# Fast-type myosin-binding protein C and a nanobody: questions at the interface

The target is fast-type myosin-binding protein C, possibly a single domain of it.

Target sequence: GSSGSSGAEEPTGVFLKKPDSVSVETGKDAVVVAKVNGKELPDKPTIKWFKGKWLELGSKSGARFSFKESHNSASNVYTVELHIGKVVLGDRGYYRLEVKAKDTCDSCGFNIDVEAPR

Starting nanobody, numbered sequentially from its first residue: QVQLQESGGGLVQAGGSLRLSCTASGRSVSDLDTGWFRQAPGKEREFVATVYRGSDDTDYADSVKGRFTISRDNAKNTVYLQMNSLKPEDTAVYYCAADPFNYRGSVNINDYWGQGTQVTVSS

Predicted structure:
């Protein structure tokens, strides 16, 4: 088995708050939130969400997937969200959030666990 | 320390089928995310399909959904790509890839890649 990850609260790189792993029942919505420190970035970041290492999530992922980004200009903090509506069992797995701005690139991972109704 | 060997490529007529195999050594495919990519001449390598460690869950590129099926045989340490209803647009070198470290921490781990196998779909 693998060793556990370091704490999700560690403020390294560009993340003020890394996404937490979530557990959700089928048919419910999953929401994963992260906060990105704009002070650590040379300009506005590009945010990408992945399932596993290779599958980028976006408009081609279907209507159940939506992505939100907001920016607090006073604190220079970006809040970024992945929303998966009406979760199905196949949505379970390891996901990755990537933040990139010019030469700055950072990423972190999280899990979405999906529980069938009992 | 993972080695991947692809096989099963070849020439096939449009509408036909072909099955690619990727046999791993060094690690069990049950502990790896494994996938297929393809690269046509003059184009960037593109994702085709993946099967995830631990769960047998799969995902596919839109262009192959419903036509291609990825599967894993732990006993043979092999991952397969069944390709049905082939089109000339599927012509490419197909590469097997494996991710031995599923996004843990900040470890910079390169994927492992096979040498590729040519698939040519004639009209």

Structures and outcomes alike are computed here; nothing has been measured in a binding experiment.

1. I am working through a panel of designs, with the starting nanobody as the parent: do D59L and A98T together make the binder stick better to the target? No, binding is predicted to become far worse, and the parent stays. Binder Asp59, in CDR2, forms a salt bridge with target Lys51 and rests against target Leu55. Binder Ala98, in CDR3, has only slight contact with target Trp54. The new design has no reliable predicted placement, so its contacts can't be read. Leucine could still suit Leu55 but has no charge to offer Lys51, which may contribute to the loss; the pair doesn't show which substitution matters more.

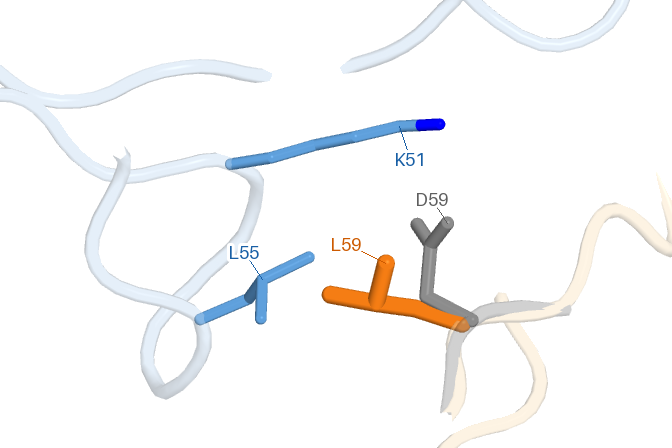
D59L, with the old side chain in gray, the new one in orange and target residues Lys51 and Leu55 in blue; the variant is laid onto the earlier design's pose. These views use one predicted model apiece and draw its polar contacts as dashes; the text counts only contacts that most of the models share.

2. How does the pair D59N and Y103F look for binding? Poor: the prediction is a large deterioration, and neither substitution is kept. In the parent, binder Asp59 has its salt bridge with target Lys51, while the side chain of binder Tyr103, in CDR3, hydrogen-bonds to the backbone of target Gly52 and Lys53 and also touches target Tyr94 and Arg96. Asparagine is polar but uncharged, and phenylalanine keeps the ring without the hydroxyl. Either loss could hurt, but the two can't be separated, and the model gives no dependable new interface.

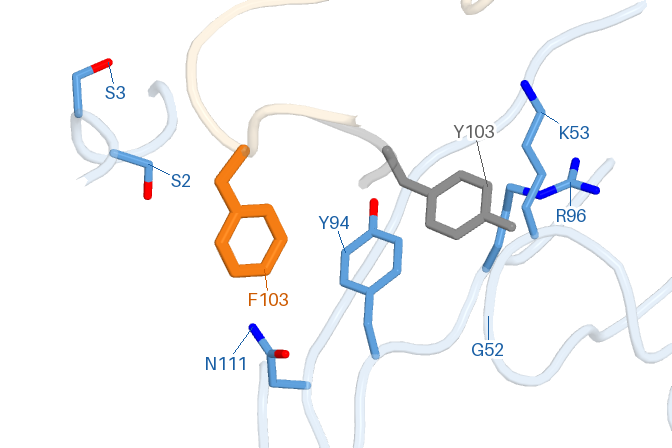
Y103F beside target residues Gly52, Lys53, Tyr94 and Arg96, with the variant laid onto the earlier design's pose.

3. Do Y52F, S55A, D59L and N102I, made together, reduce the binder's affinity for the target? Yes, affinity is predicted to fall sharply, and the starting nanobody remains the parent. Three of the positions are in CDR2: binder Tyr52 lies against target Lys51, Ser55 only grazes target Arg92, and Asp59 pairs with Lys51. Binder Asn102, in CDR3, has no steady contact with the target. Removing the charge at position 59 is again a plausible contributor, but four simultaneous substitutions can't prove it, and no trustworthy pose shows what replaces the old contacts.

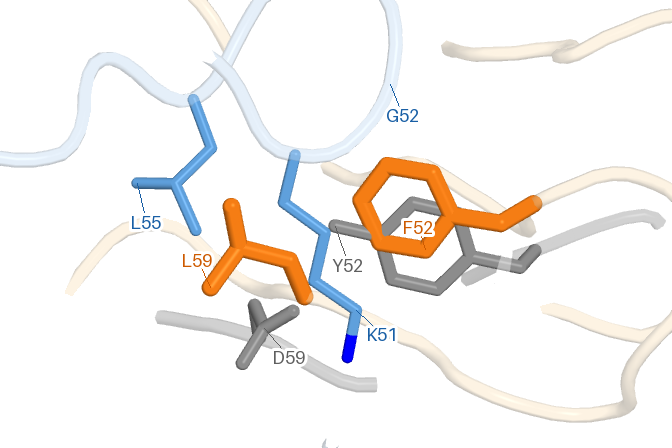
Y52F and D59L near target residues Lys51, Gly52 and Leu55.

4. Can you tell me whether D99S improves or worsens binding to the target? It is predicted to improve it, and D99S is carried forward into a new parent. Binder Asp99, in CDR3, touches target Lys53 and Trp54 without forming a salt bridge. Serine keeps the contact with Trp54, and binder Phe101 gains contacts with target Gly52 and Lys53. A likely reason is that a small, neutral side chain sits more comfortably beside the large aromatic Trp54 than a charged one with no partner. This substitution was made alone, so the predicted gain belongs to it.

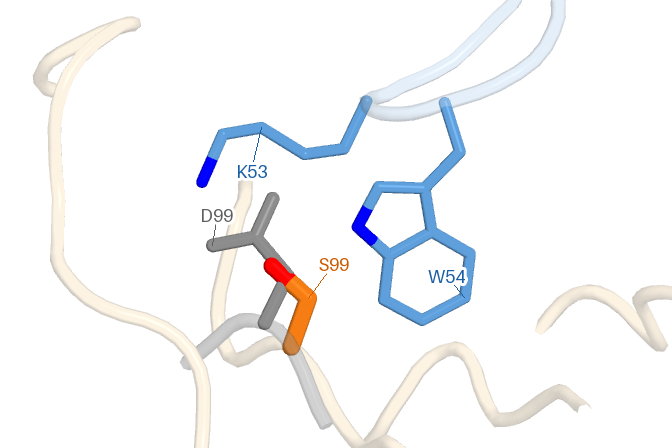
D99S beside target residues Lys53 and Trp54.

5. Predict the outcome of T50F on complex formation with the target. Complex formation is predicted to be strongly disfavoured, so the parent keeps Thr50. This binder residue, in CDR2, sits against target Trp54. Phenylalanine is much larger, and although aromatic side chains can pack well together, the space here may be too small for another ring. The variant has no well-defined predicted pose, so that remains an inference, but the outcome does belong to this one substitution.

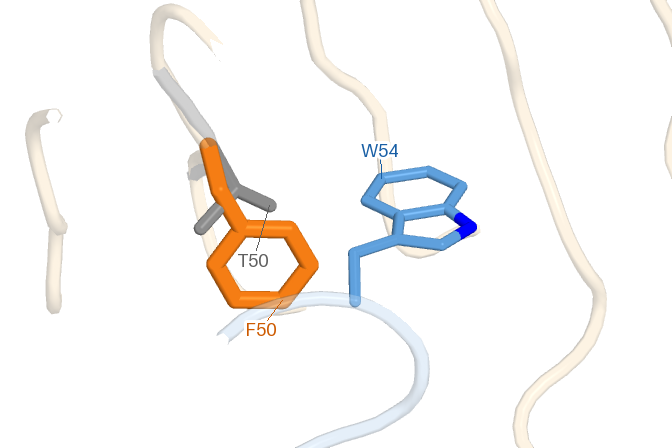
T50F beside target residue Trp54, with the variant laid onto the earlier design's pose.

6. Do D33E, R104Y, G105Y and I109L together make the binder stick better to the target? Yes, binding is predicted to improve, and all four join D99S in the parent. Binder Asp33, in CDR1, has only a marginal contact with target Trp54. Glutamate, one carbon longer, reaches target Gly52, Lys53 and Trp54, and its side chain hydrogen-bonds to the backbone of Lys53. In CDR3, positions 104 and 105 have no steady target contact before or after, while residue 109 keeps its backbone hydrogen bond to Lys53. Binder Tyr52 also gains contact with Gly52. The new contacts make D33E a candidate for the gain, but the group doesn't isolate it.

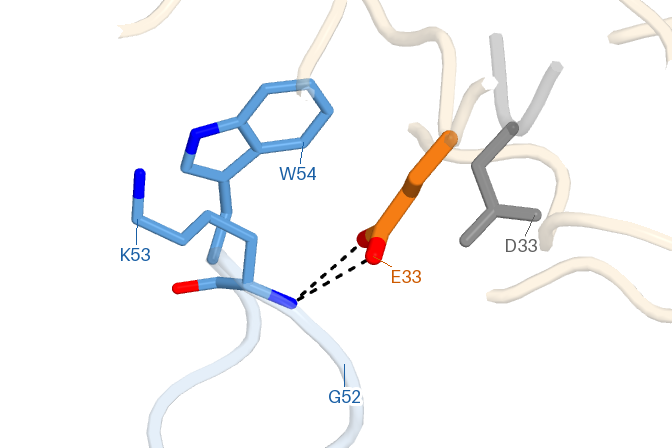
D33E near target residues Gly52, Lys53 and Trp54.

7. How do Y104R and L109I look together for binding? Promising: a further improvement is predicted, and both are kept. They restore the starting residues at these two CDR3 positions, while Glu33, Ser99 and Tyr105 stay in the parent. Binder residue 104 still has no steady target contact, and residue 109 hydrogen-bonds to target Lys53 through its backbone with either side chain. The listed contacts therefore don't explain the gain, nor do they show which reversal matters.

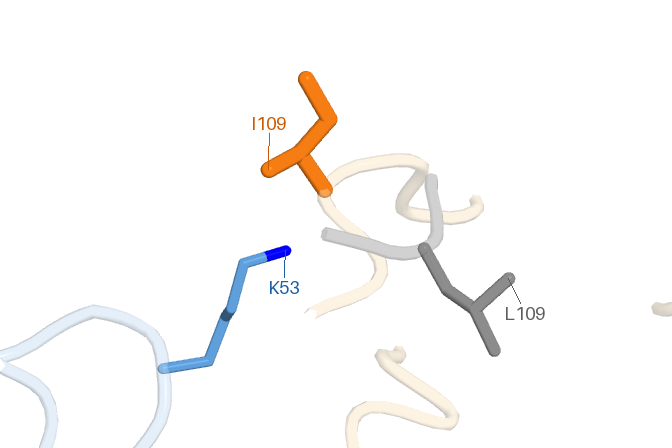
L109I near target residue Lys53.

8. Does S106R reduce the binder's affinity for the target? Yes, affinity is predicted to decrease, and Ser106 stays in the parent. This CDR3 serine has no steady contact with the target. The arginine that replaces it comes close to target Lys18, and both side chains are positively charged. Repulsion between them is a reasonable explanation for the loss, with no new favourable contact to offset it.

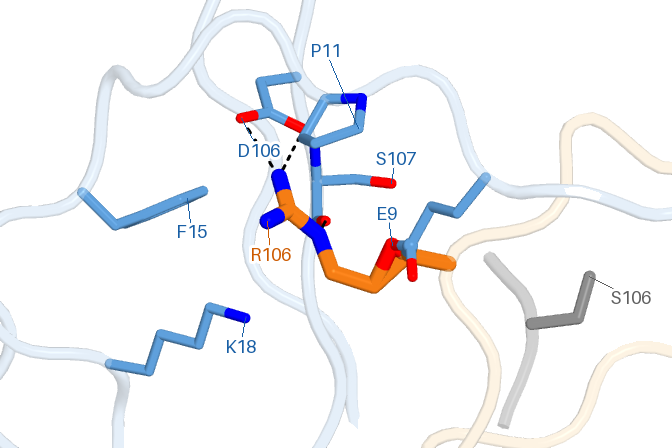
S106R near target residues including Lys18, Asp106 and Ser107, with the old binder laid onto the new pose.

9. Can you tell me whether E33I with I109F improves or worsens binding to the target? The prediction is that it worsens it, by a wide margin, and the parent is unchanged. Binder Glu33 touches target Gly52, Lys53 and Trp54 and hydrogen-bonds to the backbone of Lys53. Isoleucine has no polar side-chain group to make that bond. Binder Ile109 contributes a backbone hydrogen bond to Lys53, which a bulkier phenylalanine might disturb. With no dependable pose and two substitutions at once, the blame can't be divided.

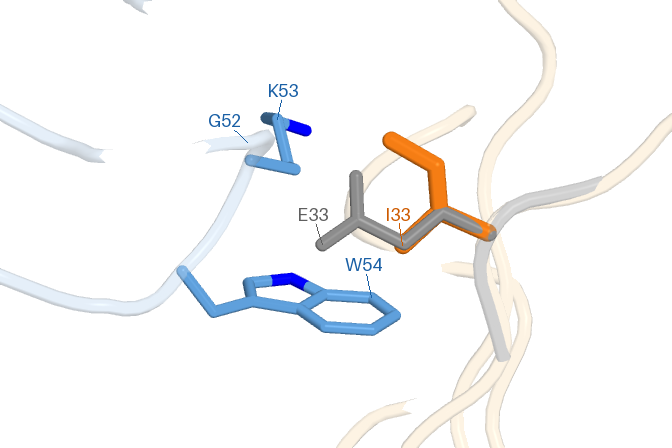
E33I near target residues Gly52, Lys53 and Trp54, with the variant laid onto the earlier design's pose.

10. Predict the outcome of Y103I on complex formation with the target. Complex formation is predicted to be heavily disfavoured, and Tyr103 is retained. In the current parent, this binder residue lies against target Tyr94, Gly109, Phe110 and Asn111, a different set of neighbours from those in the starting design. Isoleucine is greasy but has neither the aromatic ring nor the hydroxyl, so it probably can't replace tyrosine's broad contact. The substitution stands alone, although the model offers no reliable view of the altered interface.

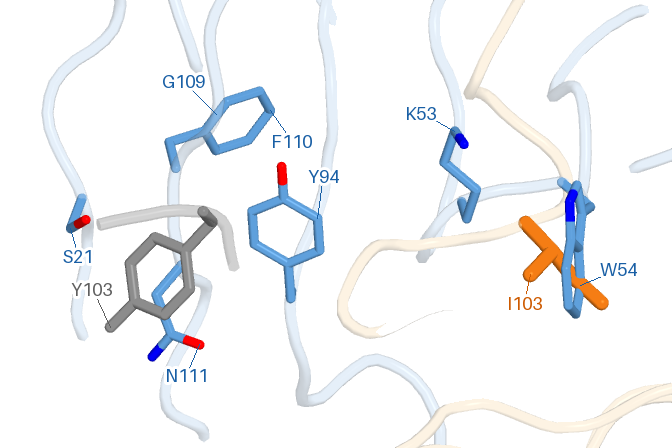
Y103I near target residues Tyr94, Gly109, Phe110 and Asn111, with the variant laid onto the earlier design's pose.

11. Do F101M and D111T make the binder stick better to the target? No, much worse binding is predicted, and neither is adopted. Both positions are in CDR3. Binder Phe101 touches target Lys53, Tyr94 and Arg96. Binder Asp111 forms a salt bridge with Lys53, hydrogen-bonds to target Trp54 and rests against both. Methionine lacks the ring, and threonine lacks the negative charge needed for the salt bridge. Either could be costly, but the pair can't tell them apart, and the new contacts are unresolved.

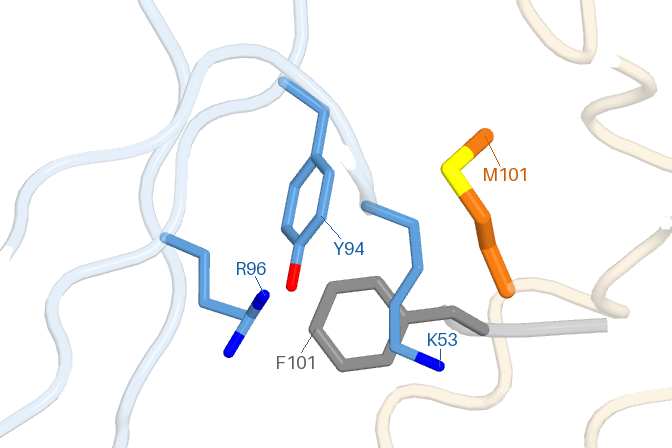
F101M near target residues Lys53, Tyr94 and Arg96, with the variant laid onto the earlier design's pose.

12. How does A97M look for binding? Poor: binding is predicted to deteriorate, and Ala97 stays. Both alanine and methionine at this CDR3 position touch target Trp54. Elsewhere, however, binder Phe47 loses Trp54, Tyr103 loses target Phe110, and Val107 loses target Ser107. The longer side chain may be pushing neighbouring parts of the interface out of place, so that one preserved contact comes at the expense of several others.

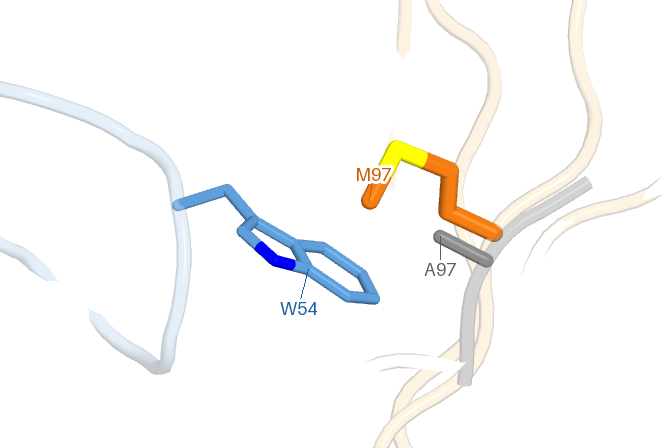
A97M beside target residue Trp54.

13. Do P100D, S106R, N108S and I109F, made together in CDR3, reduce the binder's affinity for the target? Yes, a decrease is predicted, and none is carried forward. Binder positions 100 and 106 have no steady target contact before or after, and Ser108 only grazes target Lys53. Residue 109 loses its backbone hydrogen bond to Lys53, and binder Asp111 loses both its hydrogen bond to and its packing against target Trp54. These losses fit the weaker prediction; the bulk of Phe109 may be involved, but the group leaves that unproven.

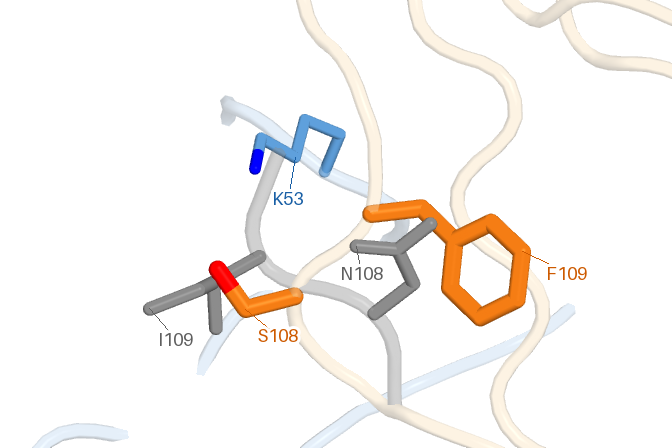
N108S and I109F near target residue Lys53.

14. Can you tell me whether Y103R improves or worsens binding to the target? It is predicted to worsen it greatly, so the parent keeps Tyr103. That binder side chain sits among target Tyr94, Gly109, Phe110 and Asn111. Arginine is long and positively charged, without an aromatic ring, and none of these neighbours carries a negative charge to pair with it. That mismatch probably explains the loss, though no firm pose is available to confirm it.

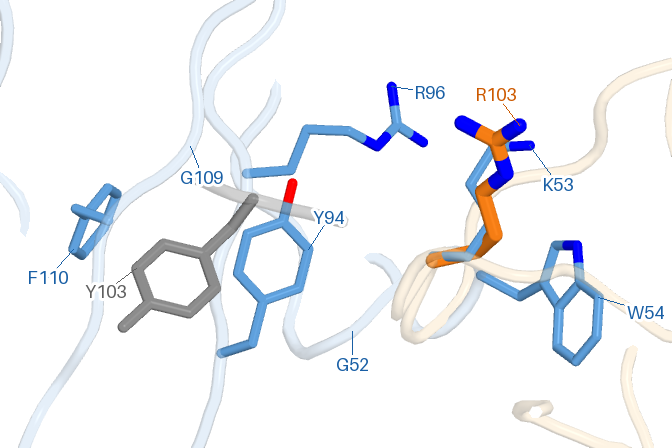
Y103R near target residues including Tyr94, Arg96, Gly109 and Phe110, with the variant laid onto the earlier design's pose.

15. Predict the outcome of D57E, D59E, F101R and I109L on complex formation with the target. Complex formation is predicted to be very much disfavoured, and the parent stands. In CDR2, binder Asp57 pairs with target Arg92 and Asp59 with target Lys51; glutamate keeps the charge but is longer. In CDR3, F101R replaces a ring with a positive charge near target Lys53 and Arg96, where repulsion is likely. Residue 109 hydrogen-bonds to Lys53 through its backbone. The four effects can't be separated, and the resulting contacts are uncertain.

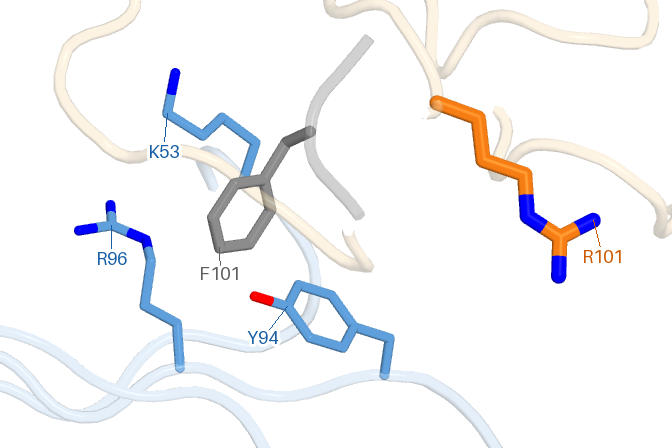
F101R near target residues Lys53, Tyr94 and Arg96, with the variant laid onto the earlier design's pose.

The overall best is the design formed by Y104R and L109I. Relative to the starting nanobody it carries D33E, D99S and G105Y, and it is predicted to bind far better.

Final nanobody: QVQLQESGGGLVQAGGSLRLSCTASGRSVSDLETGWFRQAPGKEREFVATVYRGSDDTDYADSVKGRFTISRDNAKNTVYLQMNSLKPEDTAVYYCAASPFNYRYSVNINDYWGQGTQVTVSS

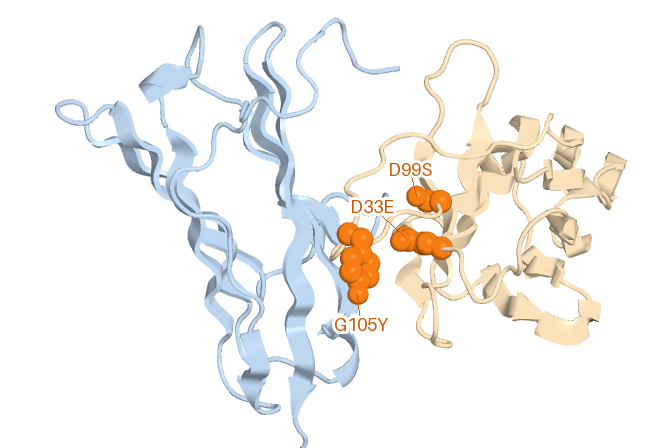
The whole final complex, with the target in pale blue, the binder in pale orange and the side chains that differ from the start shown as orange spheres.

What does this target want from a binder? The predictions favor a surface that surrounds target Trp54 and meets the positive charges beside it. Around Trp54, binder Phe37 and Phe47 supply aromatic contact, though neither was varied. Positions 50, 97 and 99 favor small side chains: phenylalanine at 50 and methionine at 97 each fare worse alone, while serine improves on aspartate at 99.

Acidic side chains suit positions 57, 59 and 111, facing target Arg92, Lys51 and Lys53 respectively. Every replacement tried there belongs to a losing group, so the need for aspartate is likely but not isolated. Glutamate at 33 looks useful for its hydrogen bond to the backbone of Lys53, with the same reservation.

Tyrosine at 103 has the firmest support among the aromatic positions, since isoleucine and arginine each fail badly on their own. Phenylalanine at 101 also looks valuable, but its replacements were tested only in company. At 109, isoleucine and leucine both allow the backbone hydrogen bond to Lys53, while phenylalanine appears only in losing groups.

The main things to avoid are bulk crowded against Trp54, loss of the ring at 103, and added positive charge near the target's own lysines and arginines, as arginine at 106 illustrates. A charge is best placed where it has an opposite partner, and a position without steady target contact still deserves care.